# Editing a minibinder against a MarR family regulator

The target is a MarR family transcriptional regulator from Actinomycetota, or possibly one domain of it.

Target sequence: MYVEYDGAMHSVEEFRYLVLAAQREGARALAGALKPHGLTPSQAEAIAVLRDAGRPLAVREIGERLVCEGGSPSRLMATLAEKGLVQSTPGSTDRRTTLQSLTNEGRKAAHTVSQIEQDLYSNLNAVLSDNELEAALPALRSLVAQLPAGQALRRRIEDRI

Starting minibinder: SKLEKFEKALDKFDLSNDDYEDLVFKFERALEFGELMIQEGLDFISENFDEEIYNAFYYYIYLA

The two are predicted to dock like this:
Amino acid sequence: MYVEYDGAMHSVEEFRYLVLAAQREGARALAGALKPHGLTPSQAEAIAVLRDAGRPLAVREIGERLVCEGGSPSRLMATLAEKGLVQSTPGSTDRRTTLQSLTNEGRKAAHTVSQIEQDLYSNLNAVLSDNELEAALPALRSLVAQLPAGQALRRRIEDRI
Amino acid sequence: SKLEKFEKALDKFDLSNDDYEDLVFKFERALEFGELMIQEGLDFISENFDEEIYNAFYYYIYLA
């Protein structure tokens, strides 16, 4: 569909605001679902990164995989360790690095995170058909492909193959 | 490489493993994404570390 400029909203402007609206409302829903479980969205994402990797990860490998990453991956992991959800061991190749993995309680938290994620995806799929989702993905991929959050997502996708 | 030189420069600062890993992470992202992440790295360092570490980061990103 073509929209001429006559005071109506241009498609680029509409796209910009739709992305903002979707992120804002999605973030609100996620934070609300996580709060009863004592988790922030960043904490849940770090748990999901470790769940999906299937191996211990260095702190910087976790940081590279965080879409919601906001500053200090090491402080994020330290908070999860204080909660008893992750454990660390010295790296075998470089003793200055630490490898992070889920504890038994961390695996229980990862299961909870998985359930919250499935509920979120079910709600999204109730609004958007599979065909609509498939049609939207190429544009969104193009938007973020060369940006830090898009590269983080790419690493997460690779971990699940 | 710039990363290896920066890592070596960090050896003189008695850093915790956590601090070392955060600094290396910020440096790697600065190398990969340029000015978008360089300023974020410098801001992070100015808030959390000494001027000497800030100057090392700056030097190896821009001048070395």

The target's site includes helical stretches around R60, S74 and R155, and a loop carrying R96. The 64-residue binder meets it mainly through its second helix. Every residue named below with a number under 50 is the binder's, and the rest are the target's.

All structures and outcomes here come from computation, with nothing measured in a lab. Each variant is built from, and compared with, the best design so far, called the template.

## K26F + E28D

Q: On helix 2, K26 hydrogen-bonds to the target's G71 backbone, while E28 forms a salt bridge with R60 and sits near the like-charged E64. Is K26F + E28D predicted to be affinity-enhancing, affinity-reducing or neutral?

A: Affinity-enhancing, as modelled, and it becomes the template. F26 only grazes G71, and D28 loses the bridge while staying near E64, so the contacts don't explain the gain.

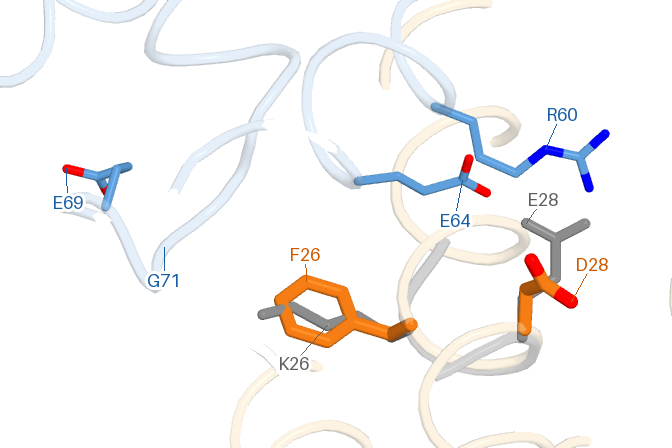
E28D and K26F beside target R60, E64, E69 and G71, with old side chains gray, new ones orange and target residues blue. Only one of the repeated predictions is pictured each time, with dashes for its possible hydrogen bonds; only those that persist from model to model count as bonds in the text.

## E7I + E32K

Q: E7 on helix 1 brushes R60 and R96, and E32 on helix 2 pairs with R155. Is predicted binding better, worse or the same with E7I + E32K?

A: Better, and both edits stay. I7 skims R96, while K32 makes a salt bridge with E64. That new pairing may outweigh the cost of putting a positive charge near R155, though neither edit is tested alone.

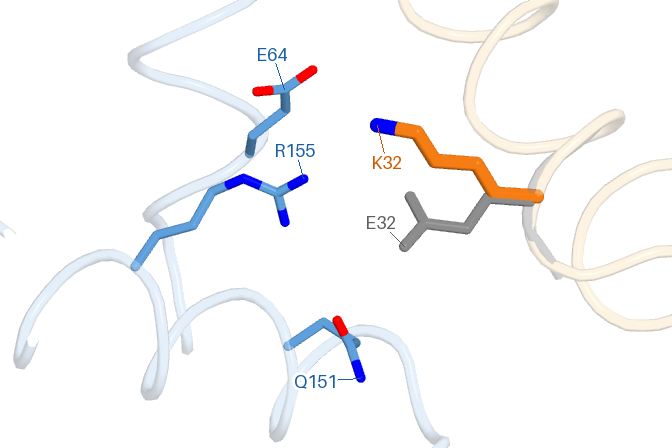
E32K with target E64, Q151 and R155.

## F25Q + L36Y + E40Q + F44L

Q: F25 on helix 2 lies against R60, G63 and P73. On helix 3, L36 meets P148, F44 meets S72, and E40 has no lasting partner. F25Q + L36Y + E40Q + F44L: keep or toss?

A: Toss; predicted binding worsens sharply, and the binder can't be placed reliably. Losing F25's broad aromatic surface is a plausible cause, but any of the four edits could contribute.

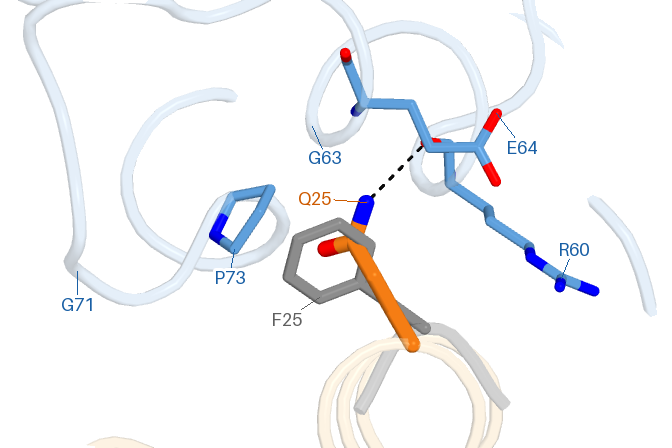
F25Q with target R60, G63, E64, G71 and P73.

## F33D

Q: F33 on helix 2 rests against the target's L147, P148 and Q151. Should F33D be classed as enhancing, reducing or neutral for predicted affinity?

A: Enhancing, and it joins the template. D33 still touches Q151 and gains a salt bridge with R155, suggesting that this spot suits a negative charge more than a ring. Elsewhere, Y20 reaches D94 and R29 engages E64 and the P148 backbone, while N17 loses a hydrogen bond to R95 and V24 eases off R60. K32 also no longer sits near the like-charged R155.

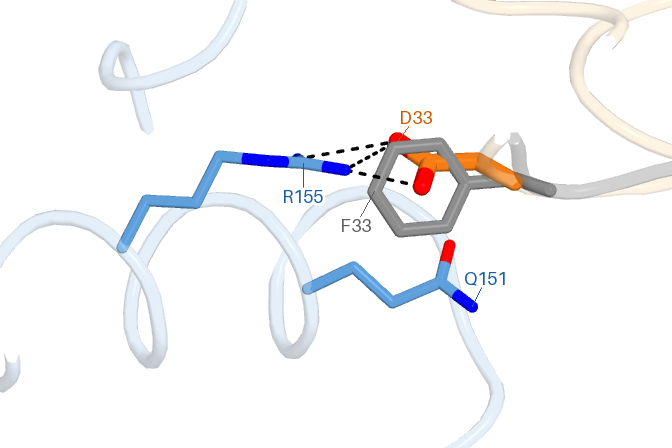
F33D with target Q151 and R155, the old binder laid onto the new pose.

## N17D + E40N

Q: N17 on helix 2 leans on R96, and E40 just reaches G70. Is N17D + E40N expected to bind better than the template, worse or the same?

A: Worse, so the template stands. D17 hardly meets R96, and N40 finds no steady partner. The lost packing may matter, and the added negative charge earns no salt bridge in return.

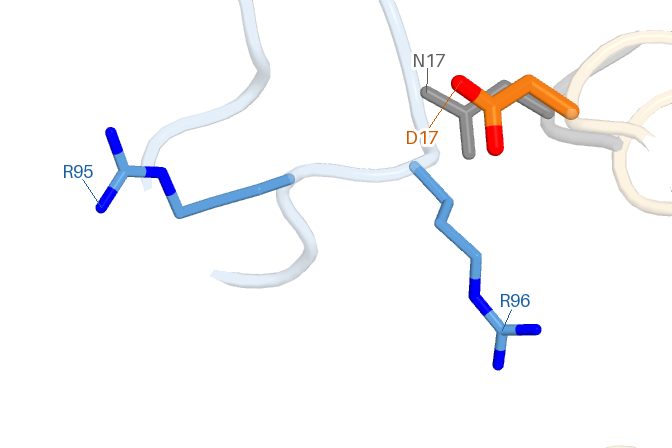
N17D with target R95 and R96.

## N17H + E21D

Q: N17 touches R96, while E21, a turn along the helix, lies against V59 and T97 and hydrogen-bonds to T98. N17H + E21D: keep or toss?

A: Toss; modelled binding worsens. H17 adds a hydrogen bond to the R96 backbone and contact with T98. D21, however, loses T97 and the bond to T98's backbone, so aspartate may be too short here.

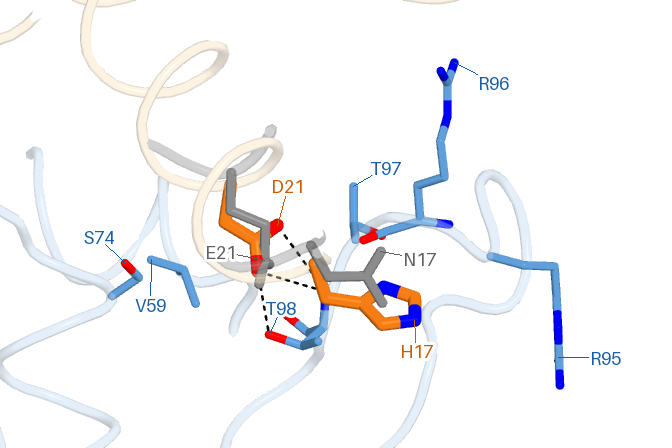
E21D and N17H with target V59, S74 and R95 through T98.

## V24I + K32I

Q: V24 on helix 2 grazes R60, and K32 pairs with E64. Is V24I + K32I computed to enhance affinity, reduce it or leave it alone?

A: It greatly reduces predicted affinity and is dropped, with no dependable pose to inspect. Isoleucine cannot form lysine's salt bridge, which may contribute, as may the extra bulk at 24.

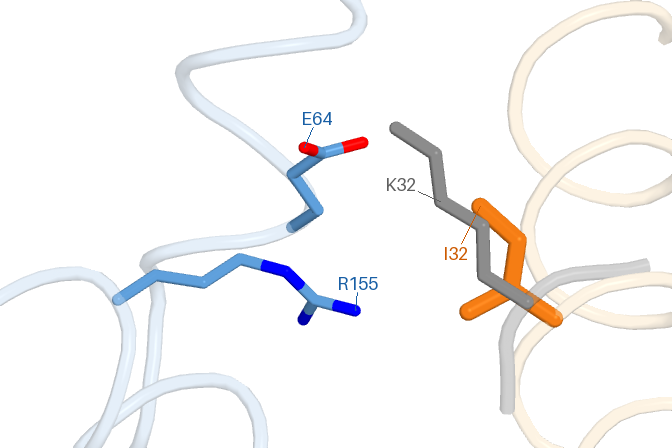
K32I with target E64 and R155.

## K32Y + F44Q

Q: K32 bridges to E64, and F44 rests on S72. Is predicted binding better, worse or the same with K32Y + F44Q?

A: Far worse, and the template stays. The binder's placement is uncertain. A bulky, uncharged residue may again sit poorly among the charges around 32, but the loss of F44's ring clouds that reading.

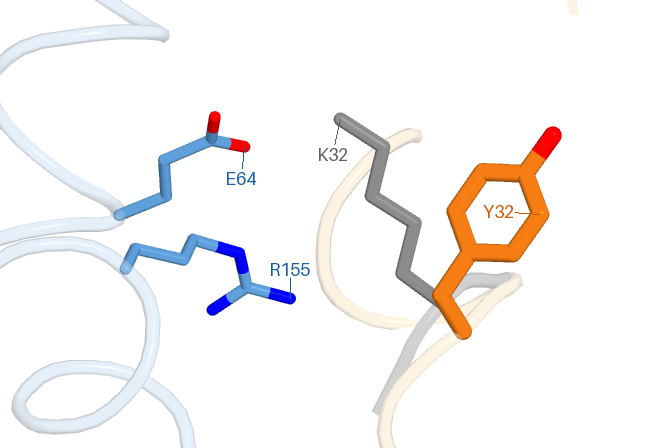
K32Y with target E64 and R155, overlaid on the template's pose.

## E21Q + D28F

Q: E21 contacts V59, T97 and T98. In the current template, D28 forms a salt bridge with R60 and lies near E64. E21Q + D28F: keep or toss?

A: Toss; computed binding worsens. Q21 preserves glutamate's contacts, whereas F28 touches R60 without pairing charges, and K32's bridge to E64 disappears. Those lost bridges are the likelier cause.

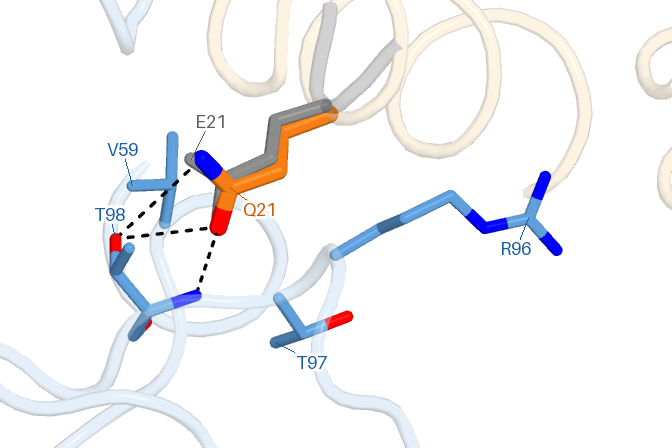
E21Q with target V59, R96, T97 and T98.

## D11A + D28E

Q: D11 on helix 1 pairs with R96, as D28 does with R60. Would the prediction class D11A + D28E as affinity-enhancing, affinity-reducing or neutral?

A: Strongly affinity-reducing in the prediction, so it is discarded. No trustworthy pose emerges. Since the starting design accommodates E28, suspicion falls on alanine, which leaves R96 without a polar partner at 11.

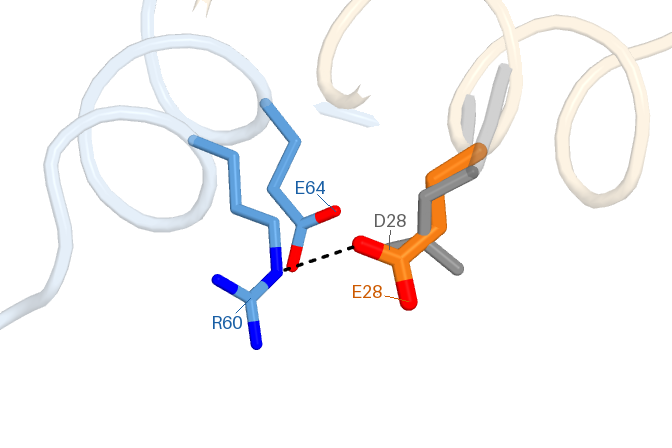
D28E with target R60 and E64.

## M37A

Q: M37 on helix 3 sits against P148. Is M37A modelled to bind better, worse or the same?

A: About the same, so the template retains M37. A37 only brushes P148, and R29 loses its contacts with E64 and P148 along with its unfavorable closeness to R155. Methionine's length appears dispensable.

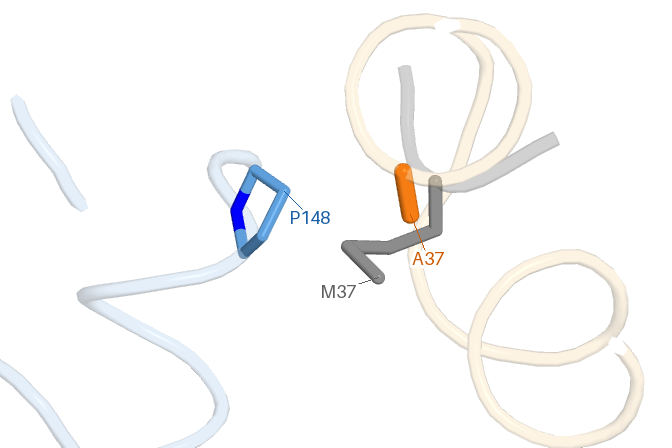
M37A with target P148.

## D18G + E21Q

Q: D18 on helix 2 touches S74 and hydrogen-bonds to it through its own backbone. E21 contacts V59, T97 and T98. D18G + E21Q: keep or toss?

A: Keep; predicted binding improves, giving a new template. G18 retains the backbone bond, which needs no side chain. Q21 holds glutamate's contacts and also lies against R96. That may help, although the two edits' effects can't be separated.

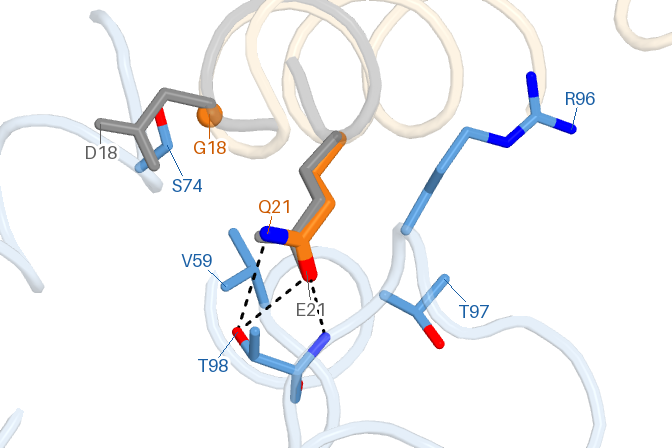
E21Q and D18G with target V59, S74, R96, T97 and T98.

## K12S + A30G + M37A + E40Q

Q: K12 on helix 1 and A30 on helix 2 have no regular target contact, M37 meets P148, and E40 grazes G70. Is K12S + A30G + M37A + E40Q enhancing, reducing or neutral for modelled affinity?

A: Enhancing, and all four carry forward. S12 and G30 remain without partners, A37 and Q40 both settle against P148, and F44 gains G71, while R29 lets go of E64 and P148. Helix 3 may fit more snugly, though M37A alone made little difference.

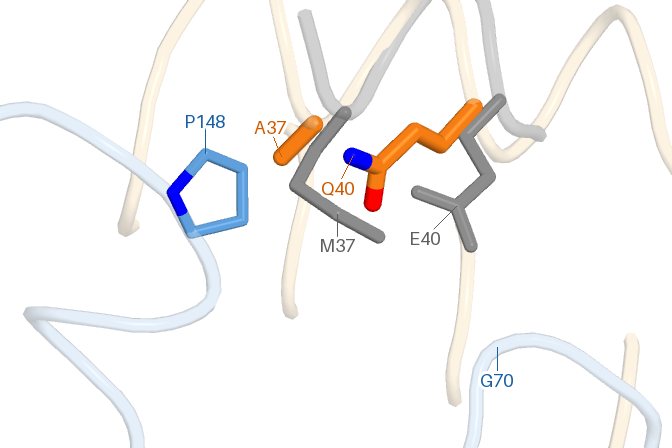
M37A and E40Q with target G70 and P148.

## N17Q

Q: N17 rests on the target's R96. Is expected binding better, worse or the same with N17Q?

A: About the same, and N17 stays. The longer Q17 still meets R96 and adds a hydrogen bond to the R95 backbone, but Q21 loses its R96 contact. The changes may cancel.

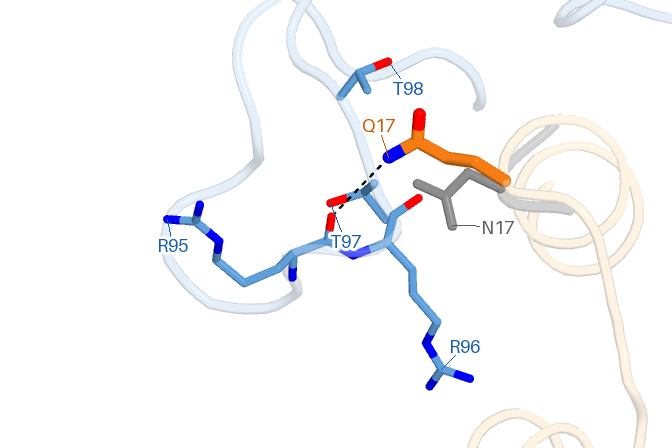
N17Q with target R95 through T98.

## D19S + D33S

Q: D19 on helix 2 has no consistent partner, while D33 touches Q151 and pairs with R155. D19S + D33S: keep or toss?

A: Toss; predicted binding falls steeply, leaving the pose unresolved. Serine can't replace the salt bridge at 33, and removing two negative charges may also weaken attraction to this arginine-rich site.

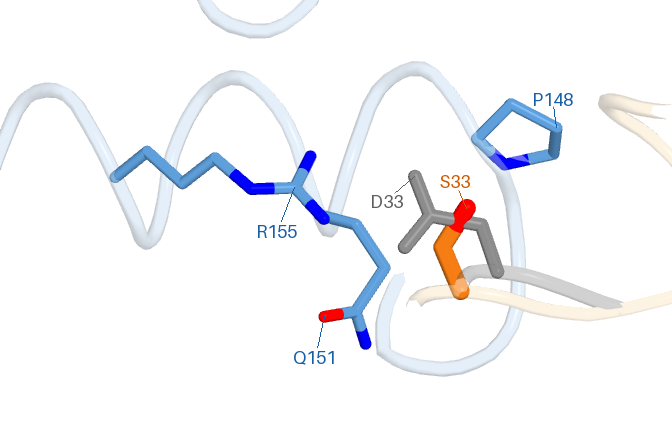
D33S with target P148, Q151 and R155, overlaid on the template's pose.

## Q21N + D22Q

Q: Q21 contacts V59 and R96 through T98, and its neighbor D22 hydrogen-bonds to S72 and S74. Is Q21N + D22Q predicted to be affinity-enhancing, affinity-reducing or neutral?

A: Affinity-reducing by a wide computed margin, so it is set aside. There is no reliable pose, but shortening 21 may put T98's backbone out of reach, and a longer, neutral residue at 22 may fit the serines poorly.

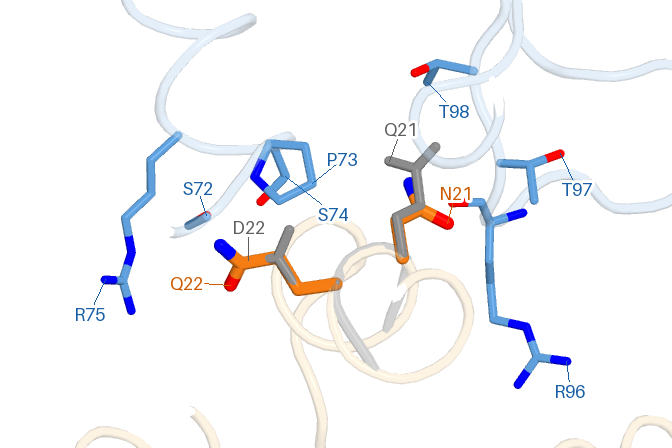
Q21N and D22Q with target S72 through R75 and R96 through T98, overlaid on the template's pose.

## D11N

Q: D11 forms a salt bridge with R96. Is D11N expected to bind better than the template, worse or the same?

A: About the same, so D11 remains. N11 hydrogen-bonds to R96 instead, suggesting that a polar partner is enough even without the charge.

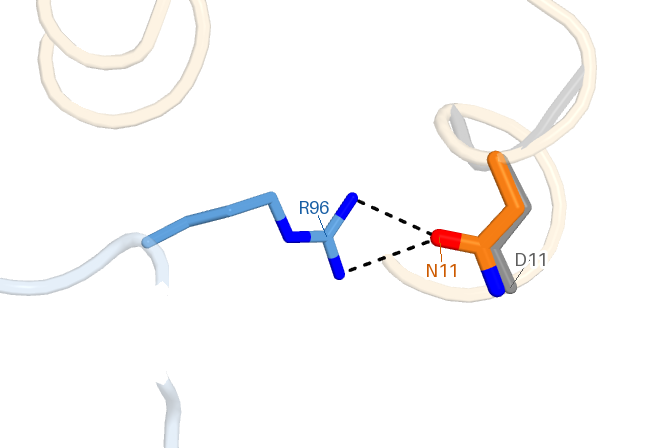
D11N with target R96.

## Q21E + F44Y

Q: Q21 engages V59 and R96 through T98, and F44 lies against G71 and S72. Q21E + F44Y: keep or toss?

A: Either; predicted binding is essentially unaffected, and the template is unchanged. E21 loses R96 but keeps the hydrogen bonds to T98, and Y44 covers the same residues as phenylalanine. Both edits largely preserve shape, which probably explains the tolerance.

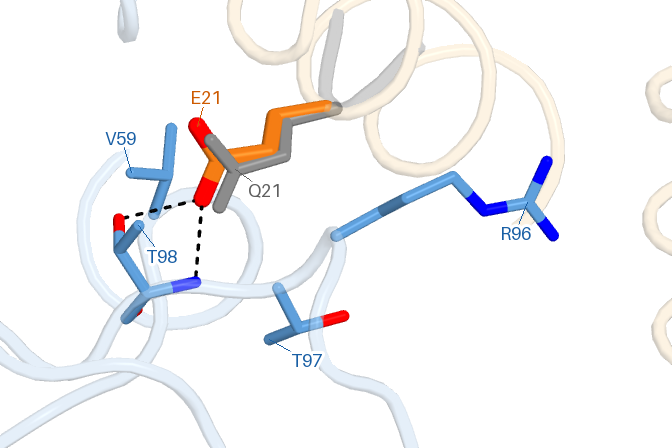
Q21E with target V59, R96, T97 and T98.

## What this target wants

The best design is the one reached with K12S + A30G + M37A + E40Q, which also inherits E7I, D18G, E21Q, K26F, E28D, E32K and F33D. It is predicted to bind far better than the start, with a confidently modelled interface.

Final sequence: SKLEKFIKALDSFDLSNGDYQDLVFFFDRGLKDGELAIQQGLDFISENFDEEIYNAFYYYIYLA

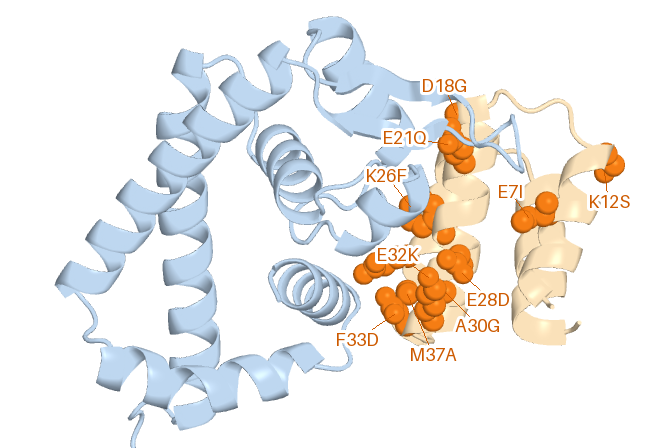
The final complex, with the target pale blue, the binder pale orange and side chains that differ from the start as orange spheres.

The predictions favor a second helix that complements the target's charges: aspartate at 28 for R60, lysine at 32 for E64 and aspartate at 33 for R155. Position 33 has the cleanest evidence, since F33D improves the design on its own. The same helix offers an aromatic F25 to the patch around G63 and P73, a short acidic D22 to S72 and S74, and a glutamine or glutamate at 21 long enough to reach T98's backbone.

Around the target's R96, the favored arrangement has aspartate or asparagine at 11, a neutral amide at 17 and the ring of Y20. Helix 3 gathers L36, A37 and Q40 around P148, sets an aromatic residue at 44 against G71 and S72, and hydrogen-bonds to R75 through N48. Small residues suffice at 18 and 37.

The predictions argue against shortening 21, replacing D22 or F25 with glutamine, removing the charges at 28, 32 or 33, losing the ring at 44, and placing alanine at 11 or aspartate at 17. Each of those warnings comes from a variant with several edits, so the individual causes remain inferences.